Redesigning a nanobody against a bacterial CAP domain

The starting design is a 125-residue nanobody that lies against a bacterial CAP domain-containing protein, mainly through its CDR3 loop with support from CDR2. All structures here are modelled, and the effects on binding are predicted from them rather than measured.

The target: MNQERAKRGCRAVTSDARLTQAAQGHSADMARRGFFDHTNPDGKSPGDRITATGYRWSTYGENIAKGQPTPASVMKAWMNSPGHRANILNCKFAEIGIGVVKSGGPYWTQVFGTAR

The starting nanobody: QVQLVESGGGSVQAGGSLRLSCAASGRTFSTLDMAWFRQAPGKERENVAVISASGGSTYYAESVKGRFTISRDNAKNTVYLQMNSLKPEDTAVYYCAAHKDSSAFTRFEDGYNYWGQGTQVTVSS

Structure prediction before any mutation:
């Protein structure tokens, strides 16, 4: 991922514990409640989840996936999708969190952020 | 293919309101993430608002937050932008955009495959 960002002239994203908490929680929720959406059954958006961790975002993006068995396969699928690729290659993002739950999926969530 | 047609643009005095509409033709409207972008003369096109396919997740640019509301009516295959408290800085061509992959939530224009022709909004002081 950071290799592709470097080709575009973007800084590398670094892991953030709060974004990881949001991403992991969402993957677990999708597995537990059997849904696949950015909006959870309680009506909460990706921005709501990130805010709940205490991460004060100025902007964010979220990619989700279901069924890909490995990190390489999910990254390949995301890079072949304009919407997912737009998040991955956006130079405004500084931080990332990733969550995976294998039960019922695997369910993948990738959350990008730029702090205030 | 998805076709998008904007309407509702026009001229208004500062402090006024306008409601833009974007009618989509195609069988998969309910699976489309929708967004509004705008481009002022001499500036790059910028995201104004995003609404997820389900309608449950929205995003607003800071410059319009609290003044603009994006909404969708899946029965009418239409997305709306309600623009209140308009300022001269809001003068731009407004574009409706869409992409089919609802598993990506993005505000960035290179993620959008389908674009309307644009509608002019002019706010005079």
């Amino acid at each position: 991922m950071n290799q592709e960002r470097a080709k575009r002239g973007c800084r590398a994203v670094t892991s953030d514990a709060r974004l990881t908490q949001a991403a992991q929680g969402h993957s677990a929720d999708m597995a537990r409640r059997g849904f696949f959406d950015h909006t959870n059954p309680d009506g909460k958006s990706p921005g709501d989840r990130i805010t709940a961790t205490g991460y004060r975002w100025s902007t964010y993006g979220e990619n989700i996936a279901k069924g890909q068995p490995t990190p390489a396969s999910v990254m390949k699928a995301w890079m072949n999708s304009p919407g997912h690729r737009a998040n991955i290659l956006n130079c405004k993002f500084a931080e990332i969190g990733i969550g995976v739950v294998k039960s019922g999926g695997p369910y993948w969530t990738q959350v990008f952020g730029t702090a205030r | 293919q998805v076709q998008l047609v904007e309407s509702g643009g026009g001229s208004v005095q500062a402090g006024g309101s306008l409601r833009l509409s974007c009618a989509a033709s195609g069988r998969t409207f309910s699976t489309l993430d929708m967004a509004w972008f705008r481009q002022a003369p001499g500036k790059e096109r910028e995201n104004v608002a995003v609404i997820s396919a389900s309608g449950g997740s929205t995003y607003y640019a800071e410059s319009v937050k609290g003044r603009f509301t994006i909404s969708r009516d899946n029965a009418k295959n239409t997305v709306y932008l309600q623009m209140n408290s308009l300022k001269p800085e809001d003068t731009a061509v407004y574009y409706c955009a869409a992409h089919k992959d609802s598993s990506a939530f993005t505000r960035f224009e290179d993620g959008y495959n389908y674009w309307g022709q644009g509608t002019q909004v002019t706010v005079s002081s």

Numbering runs sequentially along each chain, with no antibody scheme. In CDR3, the backbone of residues 102 to 105 hydrogen bonds to target H38 and pairs with the backbone of target E62 and I64. Binder F105 rests on target H38 and Y60, while binder D101 and T106 bond to target S81 and N87, respectively. In CDR2, S57 bonds to target T39, and Y59 leans on target Y60.

Does a variant with S to N at position 54 and D to N at position 101 lose or gain affinity? It is predicted to lose affinity. Binder S54 only grazes target D37 and T39, whereas binder D101 bonds to target S81 and lies against H84. The variant cannot be placed reliably, so neither substitution can be singled out, and the starting design remains the current lead.

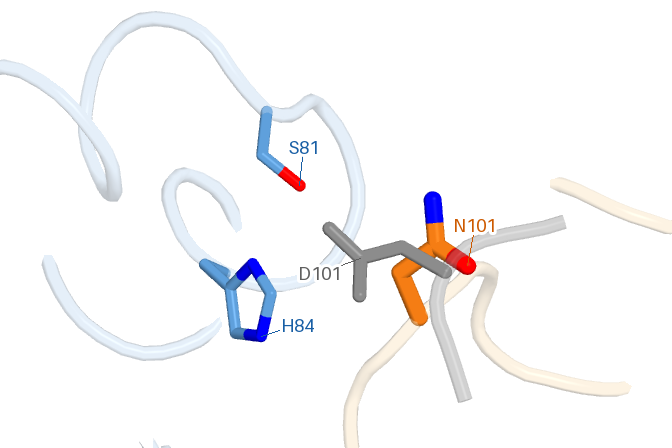
D to N at position 101 near target S81 and H84, with the old side chain gray, the new one orange and target residues blue. Dashes in these pictures mark polar contacts in a single prediction; the description keeps to bonds found in a majority of the models.

What is the effect of S to F at position 52 with F to L at position 108? Strongly negative, by prediction, with no dependable pose. Binder S52 just reaches target T39, and binder F108 covers target A86, N90 and F93. A ring may crowd the first site, or leucine may underfill the second.

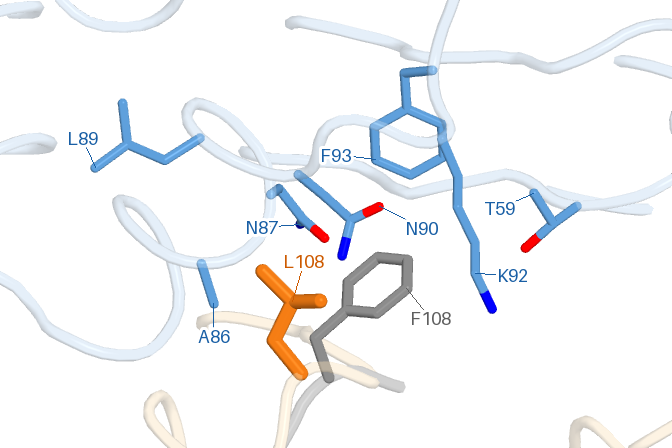
F to L at position 108, overlaid on the earlier pose, near target A86, N90 and F93.

Would you agree that G to F at position 111 makes a better binder? The prediction disagrees: it binds far worse and finds no clear placement. The glycine skims target P82, G83 and A86, so there is probably no room for a ring against that helix.

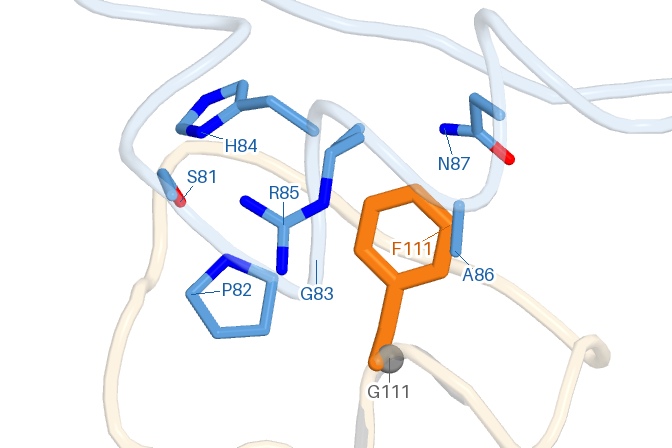
G to F at position 111, overlaid on the earlier pose, near target P82, G83 and A86.

Does binding get worse or better with N to D at position 113? Better, the prediction says, and this becomes the current lead. Either CDR3 side chain only brushes target P82, so the local contacts offer no explanation. Elsewhere, binder Y59 gains a hydrogen bond to the backbone of target Y60, and binder F105 settles against target P46.

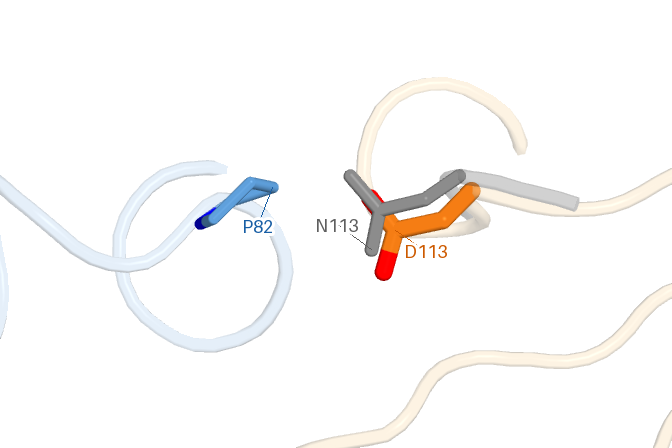
N to D at position 113 beside target P82.

Is binding gained or reduced with A to H at position 104 and T to S at position 106? Predicted binding is greatly reduced, and the pose becomes uncertain. Binder A104 nestles against target G83 and H84, where histidine may not fit. Serine could in principle keep threonine's bond to target N87, but lacks its methyl group.

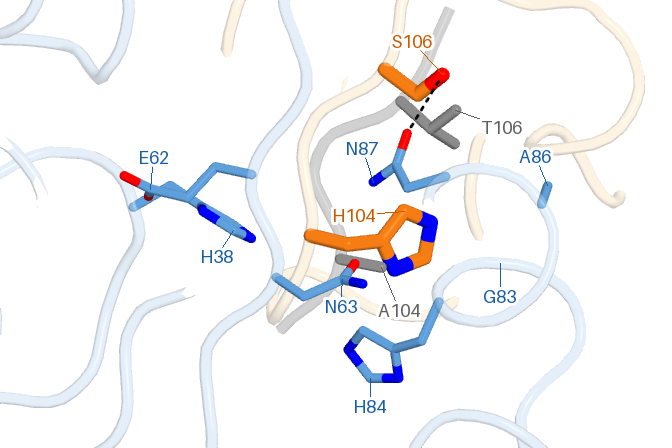
A to H at position 104 and T to S at position 106, near target H38, G83, H84 and N87.

Does K to E at position 100 lose or gain affinity against the current lead? Neither, as computed, so it is not kept. Both side chains lack a lasting target contact, which probably explains why this CDR3 position tolerates a reversed charge.

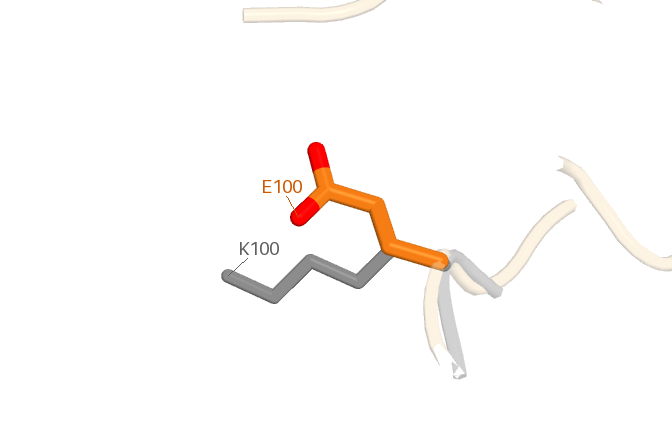
K to E at position 100, with no target residue near enough to draw.

What is the effect of S to G at position 103 with G to A at position 111? Positive, in the prediction, and both join the current lead. Binder G103 gives up serine's packing on target F36 and I64 and its side-chain bond to H84, yet keeps the backbone bonds to target H38, H84 and I64. Binder A111 now rests on target G83, suggesting that a methyl fits where a ring may not. Binder D101 also shifts from target H84 to G83, and binder S102 from target H38 to H84. Either substitution could be responsible.

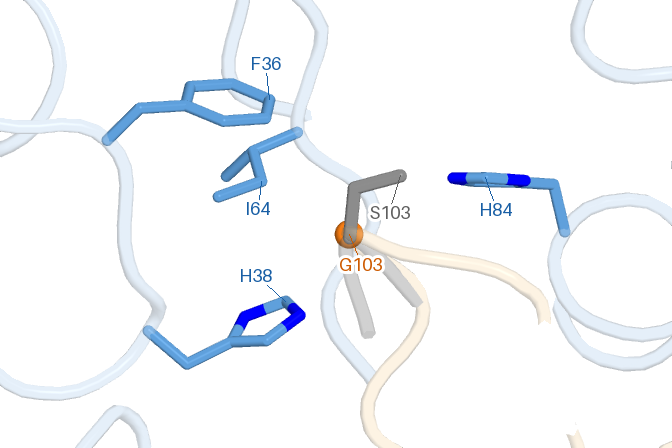
S to G at position 103 among target F36, H38, I64 and H84.

Is it fair to claim that S to Q at position 57 with A to T at position 104 binds better? No, it is predicted to bind far worse, without a trustworthy pose. Binder S57 holds target T39 through both backbone and side chain, a short reach that glutamine may overshoot. Branched threonine may also crowd target G83 and H84.

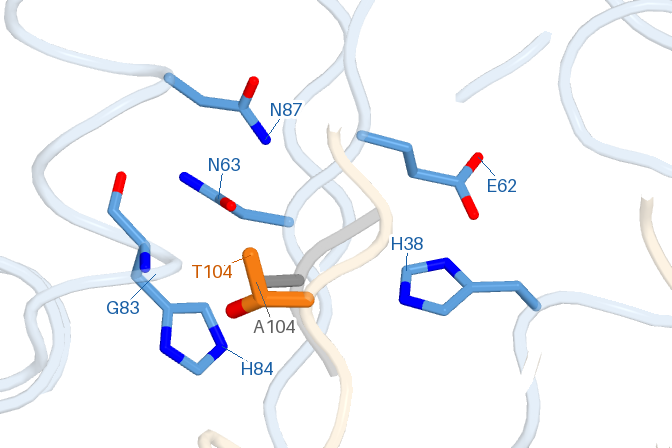
A to T at position 104, overlaid on the earlier pose, near target H38, G83 and H84.

Is binding worse or better with S to I at position 52 and F to D at position 105? It is expected to be far worse, and no convincing pose emerges. Binder S52 hardly meets target T39, but binder F105 lies across target H38, P46 and Y60. Aspartate removes that ring and could put negative charge near target E62, a plausible cause, though isoleucine may contribute.

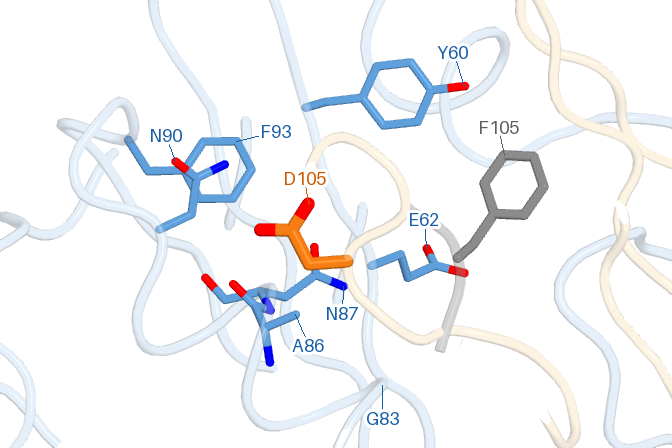
F to D at position 105, overlaid on the earlier pose, near target Y60, E62 and N87.

What effect comes from A to E at position 104 with F to L at position 108? A strongly negative predicted one, with the placement unresolved. Glutamate brings length and charge to alanine's snug site by target G83 and H84, while leucine replaces the ring resting on target N90. Either could unseat the loop.

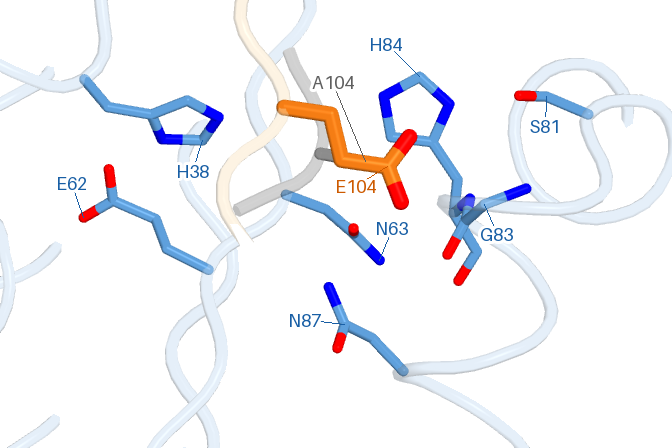
A to E at position 104 near target H38, E62, G83 and H84.

Do you agree that S to T at position 57 with R to G at position 107 improves binding? The model has it binding far worse. Threonine keeps the bonds to target T39, adds one to its backbone and meets target H38 and P46, while glycine loses arginine's faint touch on target T59. Elsewhere, binder Y59 loses its bond to target Y60, binder S102 its bond to target H84, and binder F105 its contact with target P46. Threonine may displace that ring, or glycine may loosen CDR3.

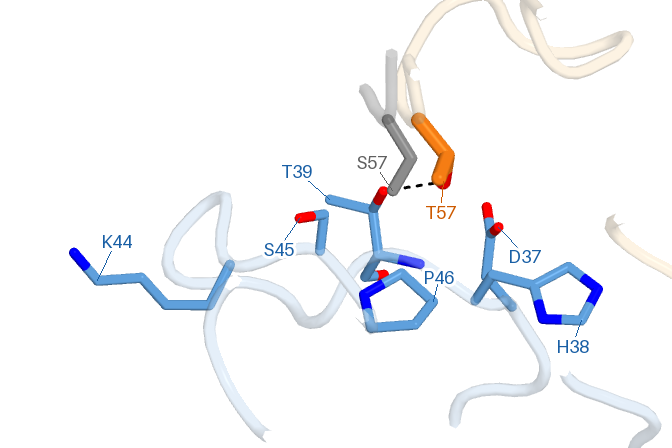
S to T at position 57 near target H38, T39, S45 and P46.

Is binding gained or reduced with Y to D at position 59? Sharply reduced, by prediction. This CDR2 tyrosine lies on target W57 and Y60 and hydrogen bonds to target T59 and the Y60 backbone. Aspartate retains only the packing on target Y60, so a short, charged group seems a poor match for this aromatic patch.

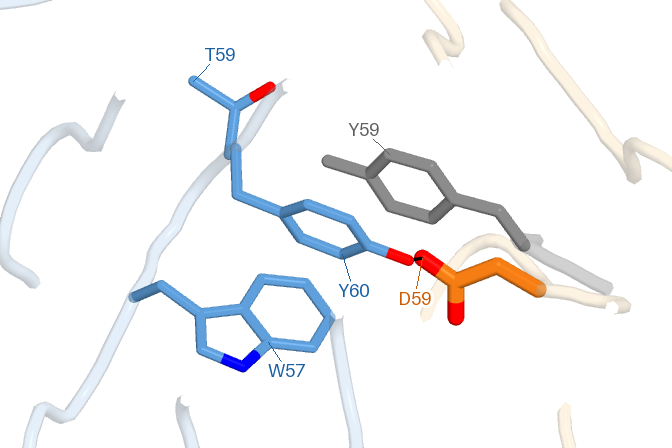
Y to D at position 59 beside target W57, T59 and Y60.

Does T to S at position 106 with F to L at position 108 lose or gain affinity? It loses a great deal of predicted affinity and has no settled pose. The original residues bond to target N87 and lean on target N90, respectively. Trimming both may leave this end of CDR3 poorly supported.

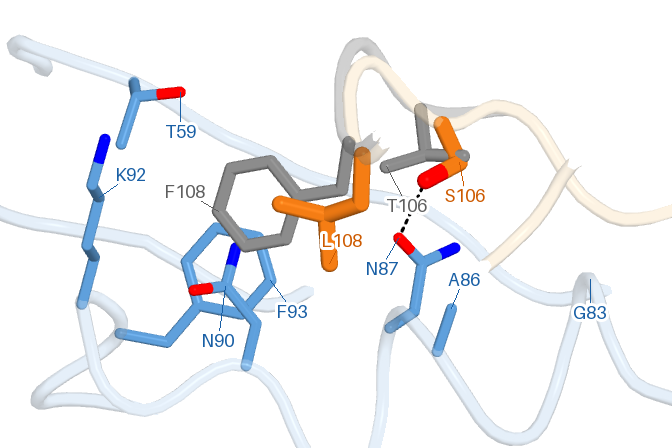
T to S at position 106 and F to L at position 108, near target A86, N87, N90 and F93.

What is the effect of D to N at position 33 with H to N at position 99? Strongly positive, as modelled, and both enter the current lead. Position 33, in CDR1, makes no stable target contact before or after, and position 99, in CDR3, gains only a light touch on target G83. The backbone bond from binder S102 returns from target H84 to H38. These small changes hardly explain so large a gain; an indirect effect on the shape of CDR3 is one possibility.

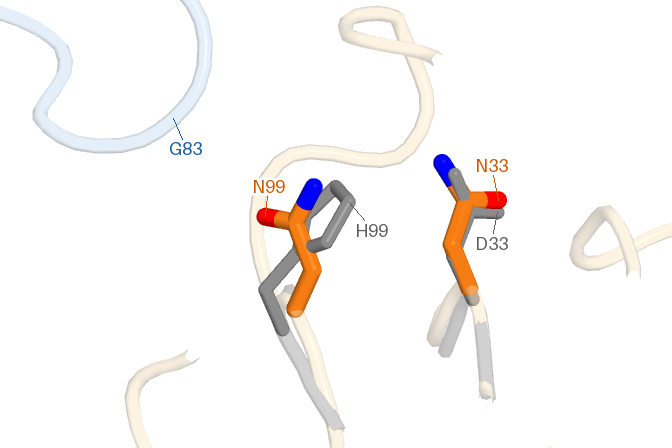
H to N at position 99 and D to N at position 33, with target G83.

Would you accept that G to A at position 56 with A to L at position 104 gives a better binder? The prediction is far worse binding, with no reliable pose. Binder G56, in CDR2, passes lightly by target T39 and G43, and its flexibility may matter. Leucine again adds bulk where alanine fits closely against target G83 and H84.

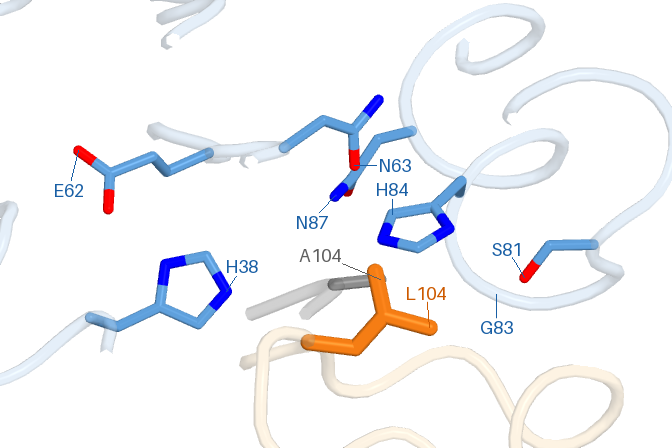
A to L at position 104 near target H38, G83 and H84.

Does binding get worse or better with Y to R at position 59? Far worse, as computed. Arginine keeps tyrosine's contacts with target W57, T59 and Y60 and even adds packing on T59, so the contacts do not account for the loss. Taken with the aspartate result, it suggests that this patch prefers a neutral ring to either charge.

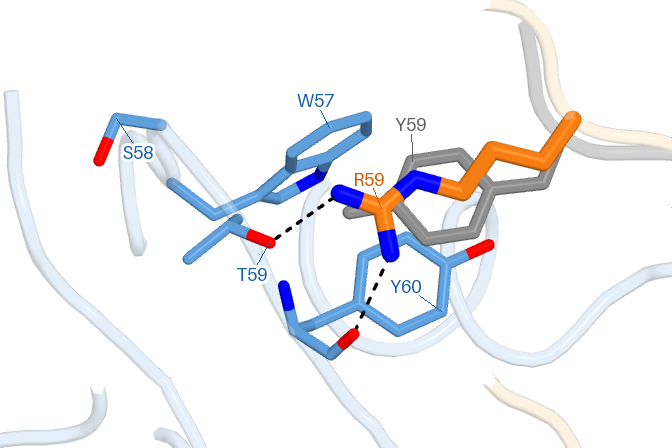
Y to R at position 59 beside target W57, T59 and Y60.

Is binding gained or reduced with D to N at position 113? Neither; predicted binding is about unchanged, and the current lead keeps aspartate. Both residues merely graze target P82. Since this undoes an earlier gain at no clear cost, that benefit may depend on the surrounding sequence.

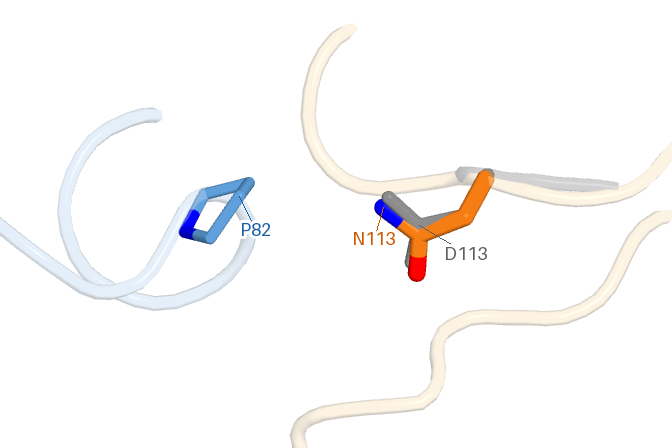
D to N at position 113 beside target P82.

The best design overall carries D to N at position 33, H to N at position 99, S to G at position 103, G to A at position 111 and N to D at position 113. Its interface is confidently modelled, and it is predicted to bind far better than the start.

Its sequence: QVQLVESGGGSVQAGGSLRLSCAASGRTFSTLNMAWFRQAPGKERENVAVISASGGSTYYAESVKGRFTISRDNAKNTVYLQMNSLKPEDTAVYYCAANKDSGAFTRFEDAYDYWGQGTQVTVSS

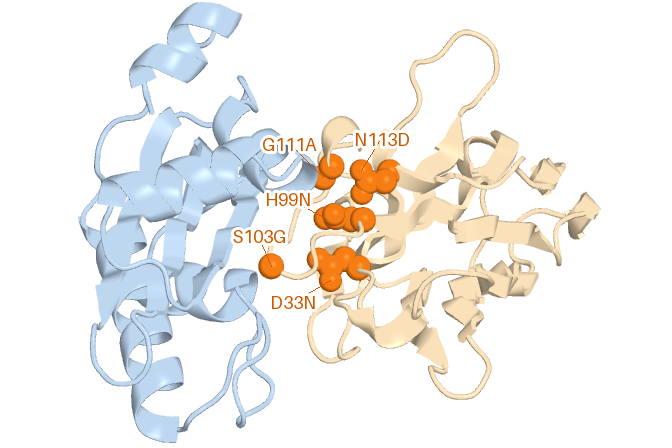
The whole final complex, with the target pale blue, the binder pale orange and side chains that differ from the start as orange spheres.

Against this target, the predictions favor a CDR3 whose backbone can reach target H38, E62, I64 and H84. That goes with small binder residues: glycine at 103 and alanine at 104 and 111. Around them, they favor aromatic rings, with binder Y59 on target W57 and Y60, binder F105 on target H38, P46 and Y60, and binder F108 on target A86 and N90. Short polar side chains at binder positions 57, 101 and 106 supply hydrogen bonds, and asparagines at 33 and 99 are favored as a pair despite little direct contact.

The clearest things to avoid are a charged replacement for binder Y59 and a bulky ring at 111. The predictions also argue against enlarging binder A104 or removing the rings at 105 and 108, though those substitutions only ever appear alongside another.